User: The target is the GUN4-like domain-containing protein from Cylindrospermopsis raciborskii.

Target sequence: MKLVESNLFSKLENLLRSQNFREADTETLMVVLKVANREKEGRLTLEDAKTFPYENLLIIDNLWCRWSNGKFGISVQQKIWCECGGARKYDADMVLNTSISFGDRVGWRCKGKWLPYDQLNFSLNAPVGHLPCGGSPHNFLLTAHTRVV

Starting minibinder: MSPPAADALYFALIFYLPDRDDEEELEAAIEDLVERFAANPDVGVPRDELRRFALGVLEDYIEFVRRRRRRR

Folding the sequences together gives this model.
Amino acid sequence: MKLVESNLFSKLENLLRSQNFREADTETLMVVLKVANREKEGRLTLEDAKTFPYENLLIIDNLWCRWSNGKFGISVQQKIWCECGGARKYDADMVLNTSISFGDRVGWRCKGKWLPYDQLNFSLNAPVGHLPCGGSPHNFLLTAHTRVV
Amino acid sequence: MSPPAADALYFALIFYLPDRDDEEELEAAIEDLVERFAANPDVGVPRDELRRFALGVLEDYIEFVRRRRRRR
């Protein structure tokens, strides 16, 4: 494990090691906001997402992958996004349909409806790619970096 | 709106917006998108909620375009 800024990621790793996935998802958002200097705002701007440091994104992803036996993580979600058509030519109708298909595939939707956060499955019984999902910043990172990771 | 739905819709909305610093044109585009998305039953978000969300997306987009202009 890389220890650069180990205090920043240590709580996230401890939560993941103990399979506290709900708390790990919340901590992932807090880490993302700290890295981007957006704790006060509580969300990333579009510019923040497009310029988010790649090294920190990889650390977050590696932690989720490692402690979920490869089931969760940003890279897992990026693969599923591409499988849902997200790597092809972009137009708005295709992106909307890809987003809906992605939500169905990773279990963010059930029976045609988006699940409330409290109804997500914070266990290893969840679909592949189910976590992290703690708000807009995670999909911004997924979307902004799909071509790089 | 749930966090997963917000992320999905944010990304979809951004792809439709023209790459211009014309606030009136962008406002018209976002209004059209709100109507189009609200008419799609698979979106699964009430119109008022979608509209409020889309206006926030528009604010982010205008700031993003203006920052790129200032850096020229």

Advisor: Every structure and outcome here is computed, with no lab measurement behind it.

User: Is the mutant combining p.Ser2His, p.Phe11Tyr and p.Asp60Asn a poorer binder than the starting design?

Advisor: Yes, it is predicted to be far poorer, and cannot be placed reliably on the target. Originally, binder Ser2 only grazes the target, Phe11 rests against target Trp81 and Val95, and Asp60 forms a salt bridge with target Arg43. Burying a hydroxyl or losing that charge could hurt, but the causes cannot be separated. The starting design remains the current lead.

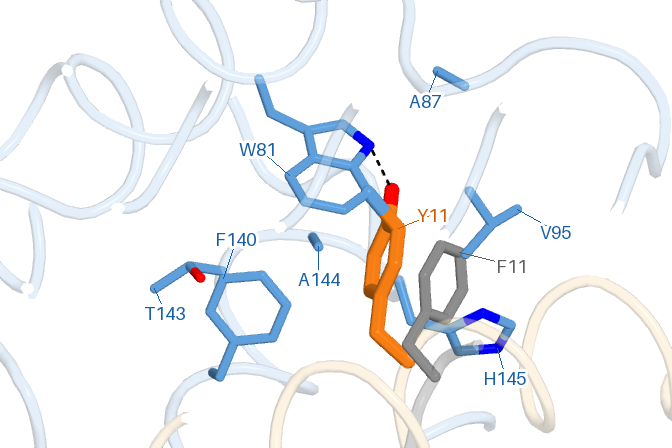
p.Phe11Tyr near target Trp81 and Val95, with the old side chain gray, the new one orange and target residues blue. Throughout, dashed lines are the polar contacts of just the one model drawn; some don't hold up in repeat predictions, and the text doesn't count them.

User: Is binding preserved with p.Tyr10Ile?

Advisor: No, predicted binding drops sharply, and no dependable pose emerges. Tyr10, in the binder's first helix, only brushes target Leu46, so its contacts do not explain the loss. The mutation is dropped.

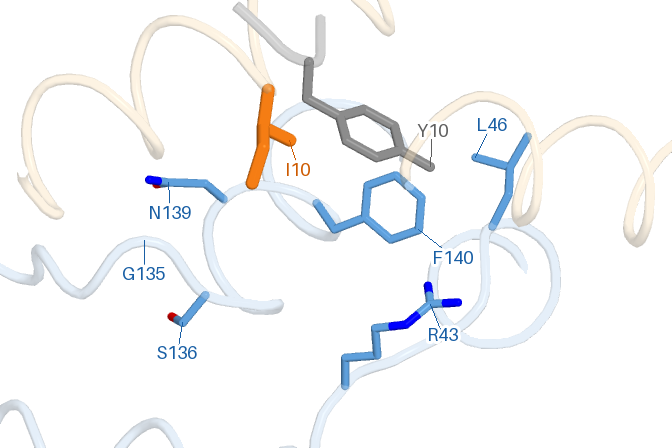
p.Tyr10Ile near target Leu46, Asn139 and Phe140.

User: Is p.Phe15Glu a gain or a loss?

Advisor: A predicted gain, and it becomes the current lead. Phe15, further along that helix, lies against target Val95. Glutamate instead forms a salt bridge with target Lys89 and a hydrogen bond to target His145. These polar partners seem to outweigh the lost hydrophobic contacts, including one between binder Val43 and target Leu96.

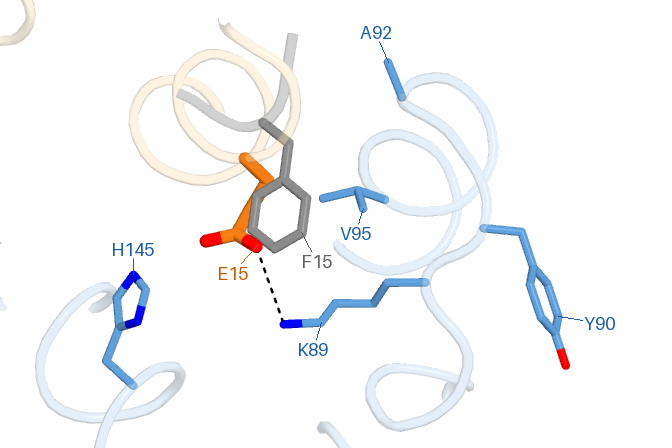
p.Phe15Glu with target Lys89, Val95 and His145.

User: Does p.Ala8Ser damage the interface?

Advisor: No, predicted binding holds. Both side chains sit against target Trp114, and serine adds a hydrogen bond, involving backbone, with target Ser99. That brings no clear benefit, so the binder keeps Ala8.

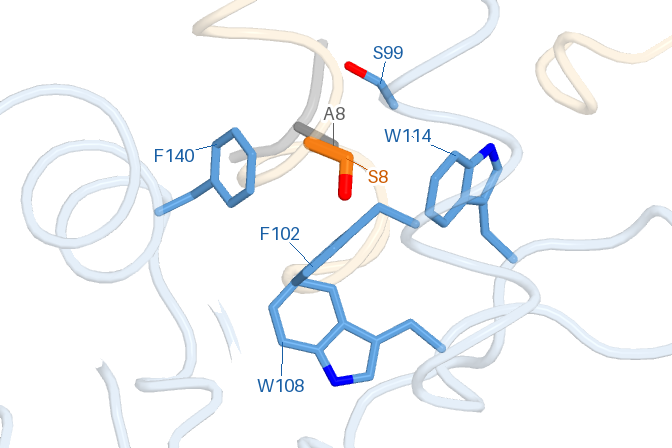
p.Ala8Ser beside target Ser99 and Trp114.

User: Are p.Asp7Glu, p.Asn40Ile and p.Arg68Tyr tolerated together?

Advisor: No, predicted affinity falls, so none is kept. Binder Asp7 touches target Pro137 and Phe140, while the longer glutamate reaches Trp108 and hydrogen bonds to the backbone of Leu141 and Leu142. In a binder loop, Ile40 retains target Leu96 and adds Ile100 but forfeits asparagine's hydrogen bond to Asn97. In the third helix, Tyr68 loses arginine's salt bridge with target Glu47. The lost polar pairings may be responsible, though neither is isolated.

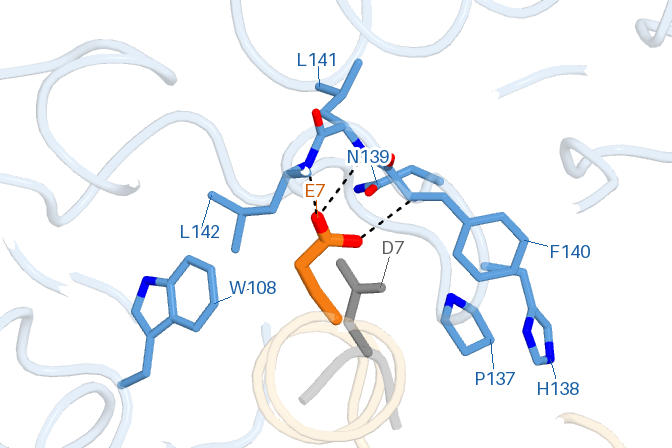
p.Asp7Glu among target Trp108, Pro137, Phe140, Leu141 and Leu142.

User: Is the p.Val43Ile mutant a poorer binder than the current lead?

Advisor: No, it is predicted to bind better and takes over as the current lead. This binder loop residue keeps its backbone hydrogen bond with target Trp114, adds another with Arg109, and regains contact with Leu96. The extra carbon probably helps it reach that hydrophobic surface and settle the loop.

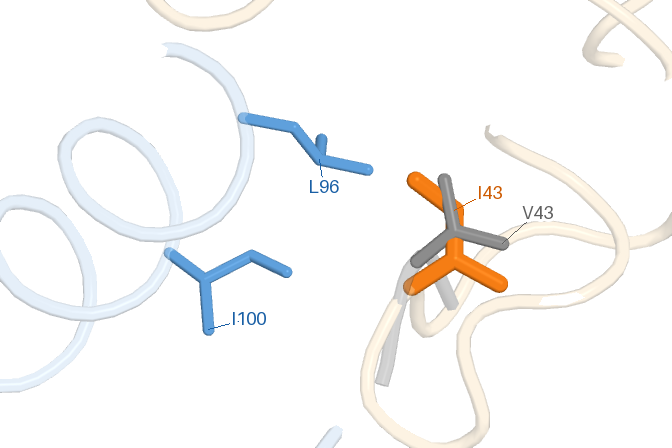
p.Val43Ile next to target Leu96 and Ile100.

User: Is binding preserved with p.Asp42Gly?

Advisor: No, it is predicted to weaken, so binder Asp42 stays. Glycine keeps the backbone hydrogen bond with target Arg109 but has no side chain to lean on target Ile100, and it may loosen the loop. Binder Ile14 and Tyr16 also lose touch with target Leu46 and Tyr90, respectively.

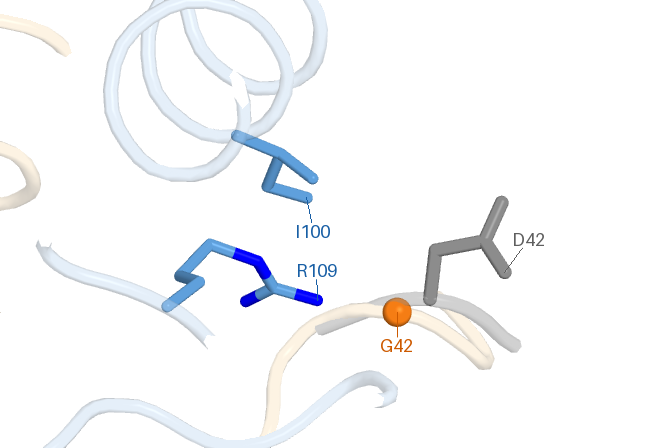
p.Asp42Gly beside target Ile100 and Arg109.

User: Would you call p.Asn40Leu a gain or a loss?

Advisor: A large predicted loss, and it is discarded. Leucine still meets target Leu96 but cannot make asparagine's hydrogen bond to target Asn97. Contacts around target Ala92 and Val95 also shift. Together with the earlier isoleucine mutant, this suggests that binder position 40 prefers a polar side chain.

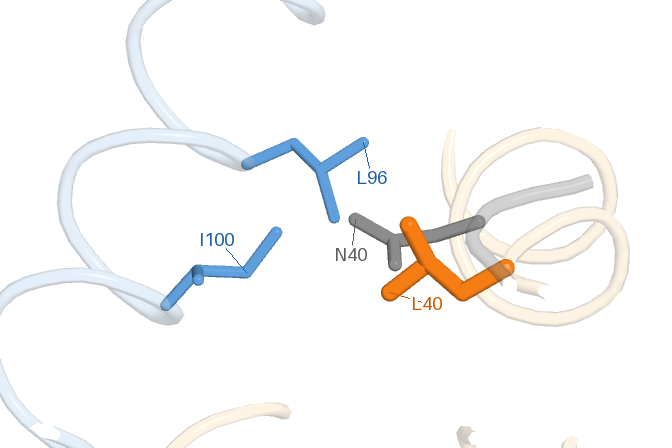
p.Asn40Leu near target Leu96 and Ile100, with the old binder laid onto the new pose.

User: Does p.Asp7Leu damage the interface?

Advisor: Yes, predicted binding suffers, and binder Asp7 is retained. Leucine keeps aspartate's contact with target Trp108 and adds Cys133, while binder Pro3 loses target Gly135. Extra hydrophobic contact is apparently not enough here, and the contacts offer no clear cause.

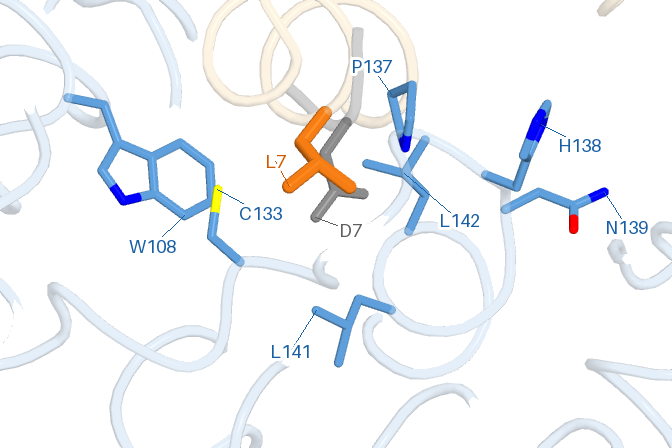
p.Asp7Leu near target Trp108 and Cys133.

User: Is the combination of p.Pro3Glu, p.Phe11Val and p.Pro18Glu tolerated?

Advisor: Yes, predicted affinity even improves, and all three enter the current lead. Binder Glu3 keeps proline's contact with target Tyr117 but loses Gly135. Val11 stays on target Trp81, exchanging phenylalanine's Lys89 and Val95 contacts for Leu141 and Leu142. Glu18 forms a salt bridge with target Lys50, where proline had no stable partner. Binder Glu15 also gains a hydrogen bond to target Trp81. A reseated first helix and the new charge pair may both help, but no mutation can take sole credit.

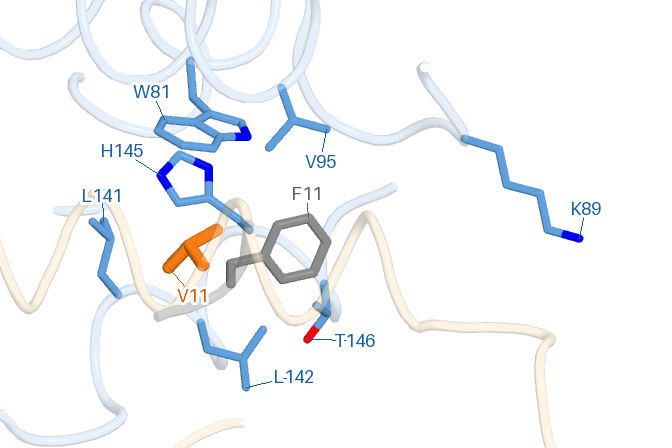
p.Phe11Val among target Trp81, Lys89, Val95, Leu141 and Leu142.

User: Is the mutant with p.Val11Leu, p.Ala12Tyr and p.Phe64Trp a poorer binder?

Advisor: Yes, far poorer by prediction, with no trustworthy pose, so it is set aside. In the current lead, binder Val11 and Ala12 both contact target Trp81, and Phe64 lies on target Leu46, Glu47 and Lys50. Each replacement is larger, so crowding is plausible, though where it occurs is unclear.

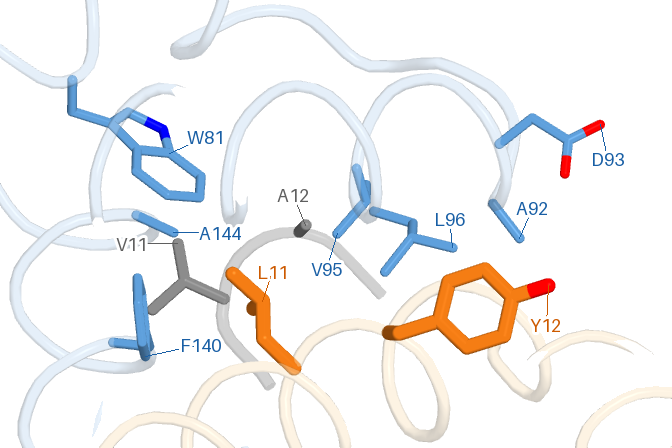
p.Val11Leu and p.Ala12Tyr near target Trp81 and Val95.

User: Is binding preserved with p.Val11Ile?

Advisor: Yes, essentially preserved in the prediction. Isoleucine keeps target Trp81 and Leu141 and swaps Leu142 for His145. The site seems to accept either beta-branched hydrophobic side chain, and the binder keeps Val11.

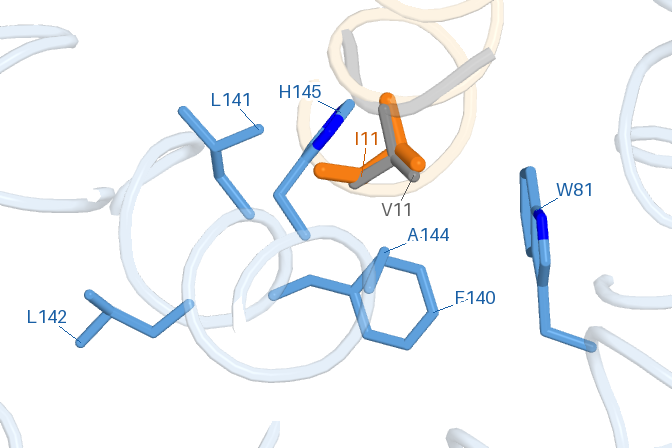
p.Val11Ile among target Trp81, Leu141, Leu142 and His145.

User: Is p.Asn40Glu a gain or a loss?

Advisor: Seemingly neither: predicted binding is level, and binder Asn40 stays. Both residues touch target Leu96, and asparagine no longer bonds to Asn97 in the current lead. The result fits a preference for polarity without a need for that particular bond, although leucine was assessed in an earlier design.

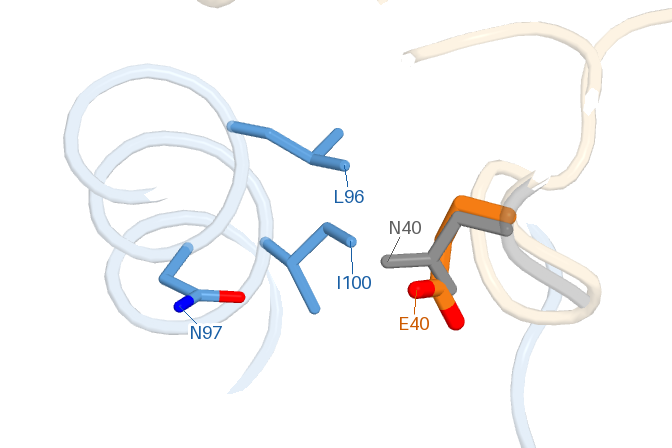
p.Asn40Glu beside target Leu96 and Asn97.

User: Does p.Phe64Tyr harm the interface?

Advisor: No, binding is expected to hold. Either ring covers target Leu46, Glu47 and Lys50, so there appears to be room for the hydroxyl. Binder Arg68 loses its salt bridge with target Glu47 at no evident cost. Phe64 is kept.

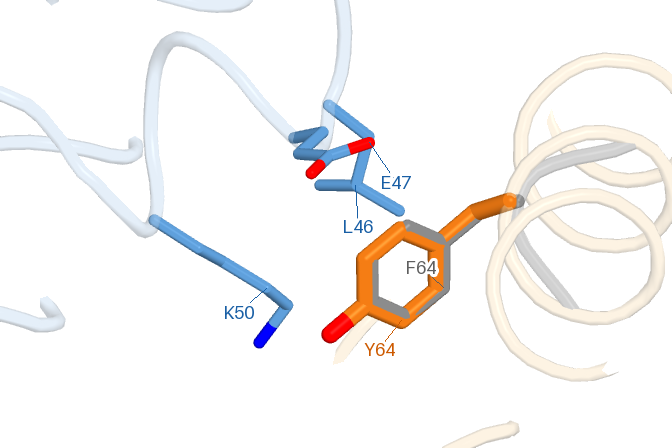
p.Phe64Tyr against target Leu46, Glu47 and Lys50.

User: Is p.Ala8Val tolerated without loss of affinity?

Advisor: Yes, predicted affinity is about unchanged. Alanine touches target Trp108 and Trp114, and valine extends this to Trp81, Ser99 and Phe102. The aromatic pocket seems to admit a little more bulk without rewarding it, so binder Ala8 remains.

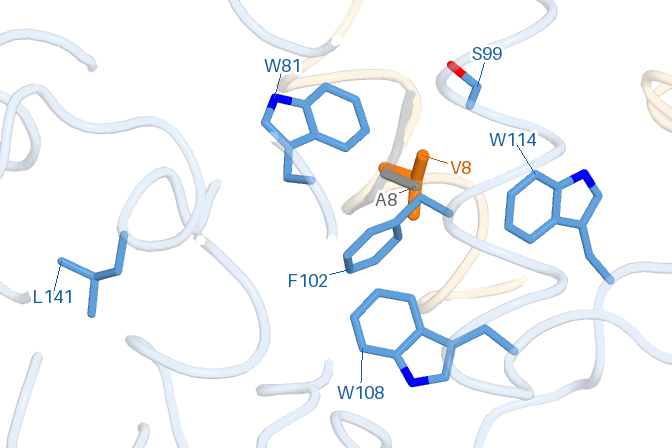
p.Ala8Val among target Trp81, Ser99, Phe102, Trp108 and Trp114.

User: Is the p.Leu55Gln mutant a poorer binder?

Advisor: No, it is predicted to be equivalent. Neither residue at this position in the binder's third helix makes lasting contact with the target, which probably explains the indifference. The current lead stands.

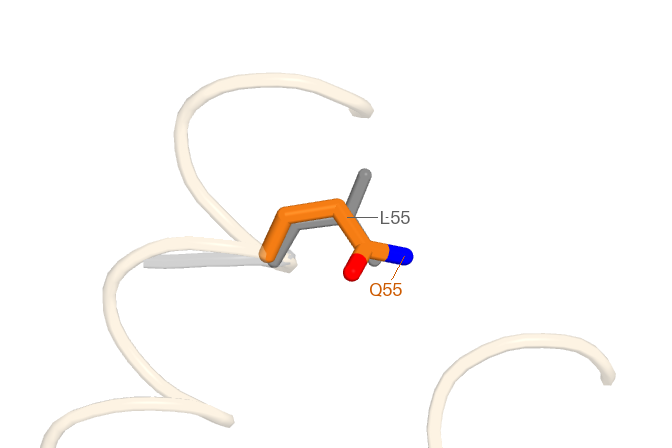
p.Leu55Gln, with no target residue close enough to be drawn.

User: Is binding preserved with p.Val11Ile, p.Ile14Val and p.Asp19Asn together?

Advisor: Yes, it is predicted to stay much the same, and none is adopted. Binder Ile11 holds target Trp81 and Leu141 but not Leu142. Shortening Ile14 gives up target Leu142 and leaves only a glancing touch on Leu46. Asn19 leaves aspartate's partner, target Lys89, and skims Tyr90. These contacts may be dispensable, or offset by binder Ala12 regaining target Val95.

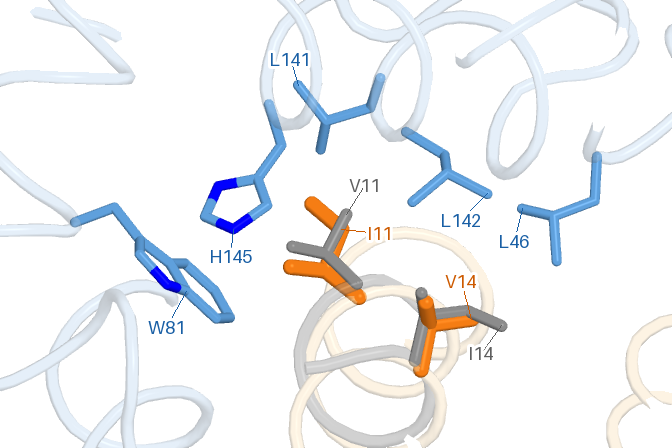
p.Val11Ile and p.Ile14Val near target Leu46, Trp81, Leu141 and Leu142.

User: Is p.Tyr10Phe a gain or a loss?

Advisor: A wash, by prediction, so binder Tyr10 stays. In the current lead it hydrogen bonds to target Asn139 and touches Leu142, whereas phenylalanine simply rests on Asn139. Since isoleucine fared so badly in the starting design, the ring may matter more than the hydroxyl.

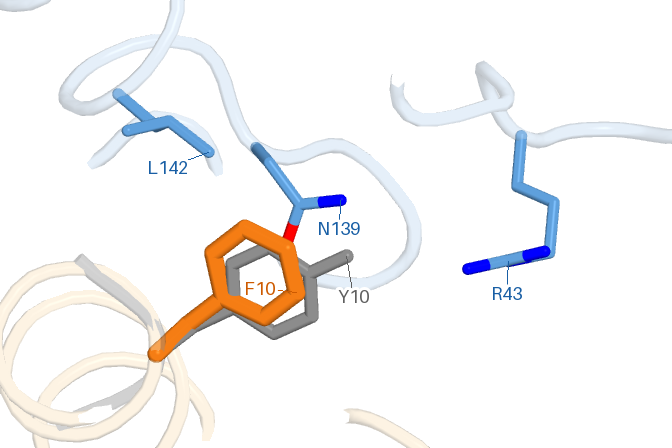
p.Tyr10Phe near target Asn139 and Leu142.

User: Do p.Glu15Asp, p.Tyr16Lys and p.Asp32Glu together damage the interface?

Advisor: Yes, predicted binding suffers badly, leaving no credible pose. Binder Glu15 hydrogen bonds to target Trp81 and the Ala87 backbone, which the shorter aspartate may not reach. Tyr16 spreads over target Tyr90, Asp91, Ala92 and Val95, a surface lysine may cover poorly. Asp32, in the second helix, has no consistent target contact. The first two are the likelier causes, but neither is isolated, and all three are dropped.

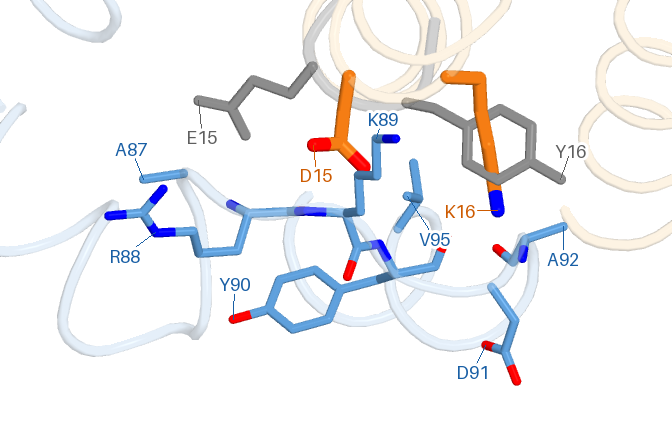
p.Glu15Asp and p.Tyr16Lys near target Ala87, Tyr90, Ala92 and Val95, with the mutant laid onto the earlier design's pose.

User: Which design is best overall?

Advisor: The one carrying p.Pro3Glu, p.Phe11Val, p.Phe15Glu, p.Pro18Glu and p.Val43Ile. It is predicted to bind far better than the starting design, with a confidently modelled interface.

Its sequence: MSEPAADALYVALIEYLEDRDDEEELEAAIEDLVERFAANPDIGVPRDELRRFALGVLEDYIEFVRRRRRRR

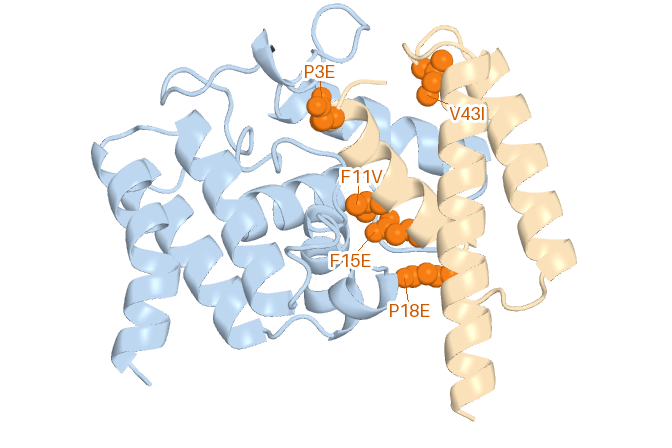
The final complex, with the target pale blue, the binder pale orange and side chains that differ from the start as orange spheres.

User: What does this target want from a binder?

Advisor: The predictions favor a first helix that lays compact side chains against the target's tryptophans: alanine, serine or valine at binder position 8, and valine or isoleucine at 11. They also favor a ring at 10 and glutamate at 15, within reach of polar partners such as target Trp81 and the Ala87 backbone. Binder Tyr16 covers the patch around target Ala92, and Glu18 pairs with target Lys50, though neither is assessed alone.

In the binder's loop, they favor isoleucine at 43 against target Leu96, aspartate over glycine at 42, and a polar residue at 40. In the third helix, phenylalanine or tyrosine suits position 64 over target Leu46, while binder Asp60 and Arg71 pair with target Arg43 and Glu47, respectively.

The predictions argue against leucine at binder positions 7 or 40 and isoleucine at 10. They also disfavor enlarging 11, 12 and 64 together, or shortening Glu15 while removing the Tyr16 ring. Extra contacts alone do not reliably improve predicted binding.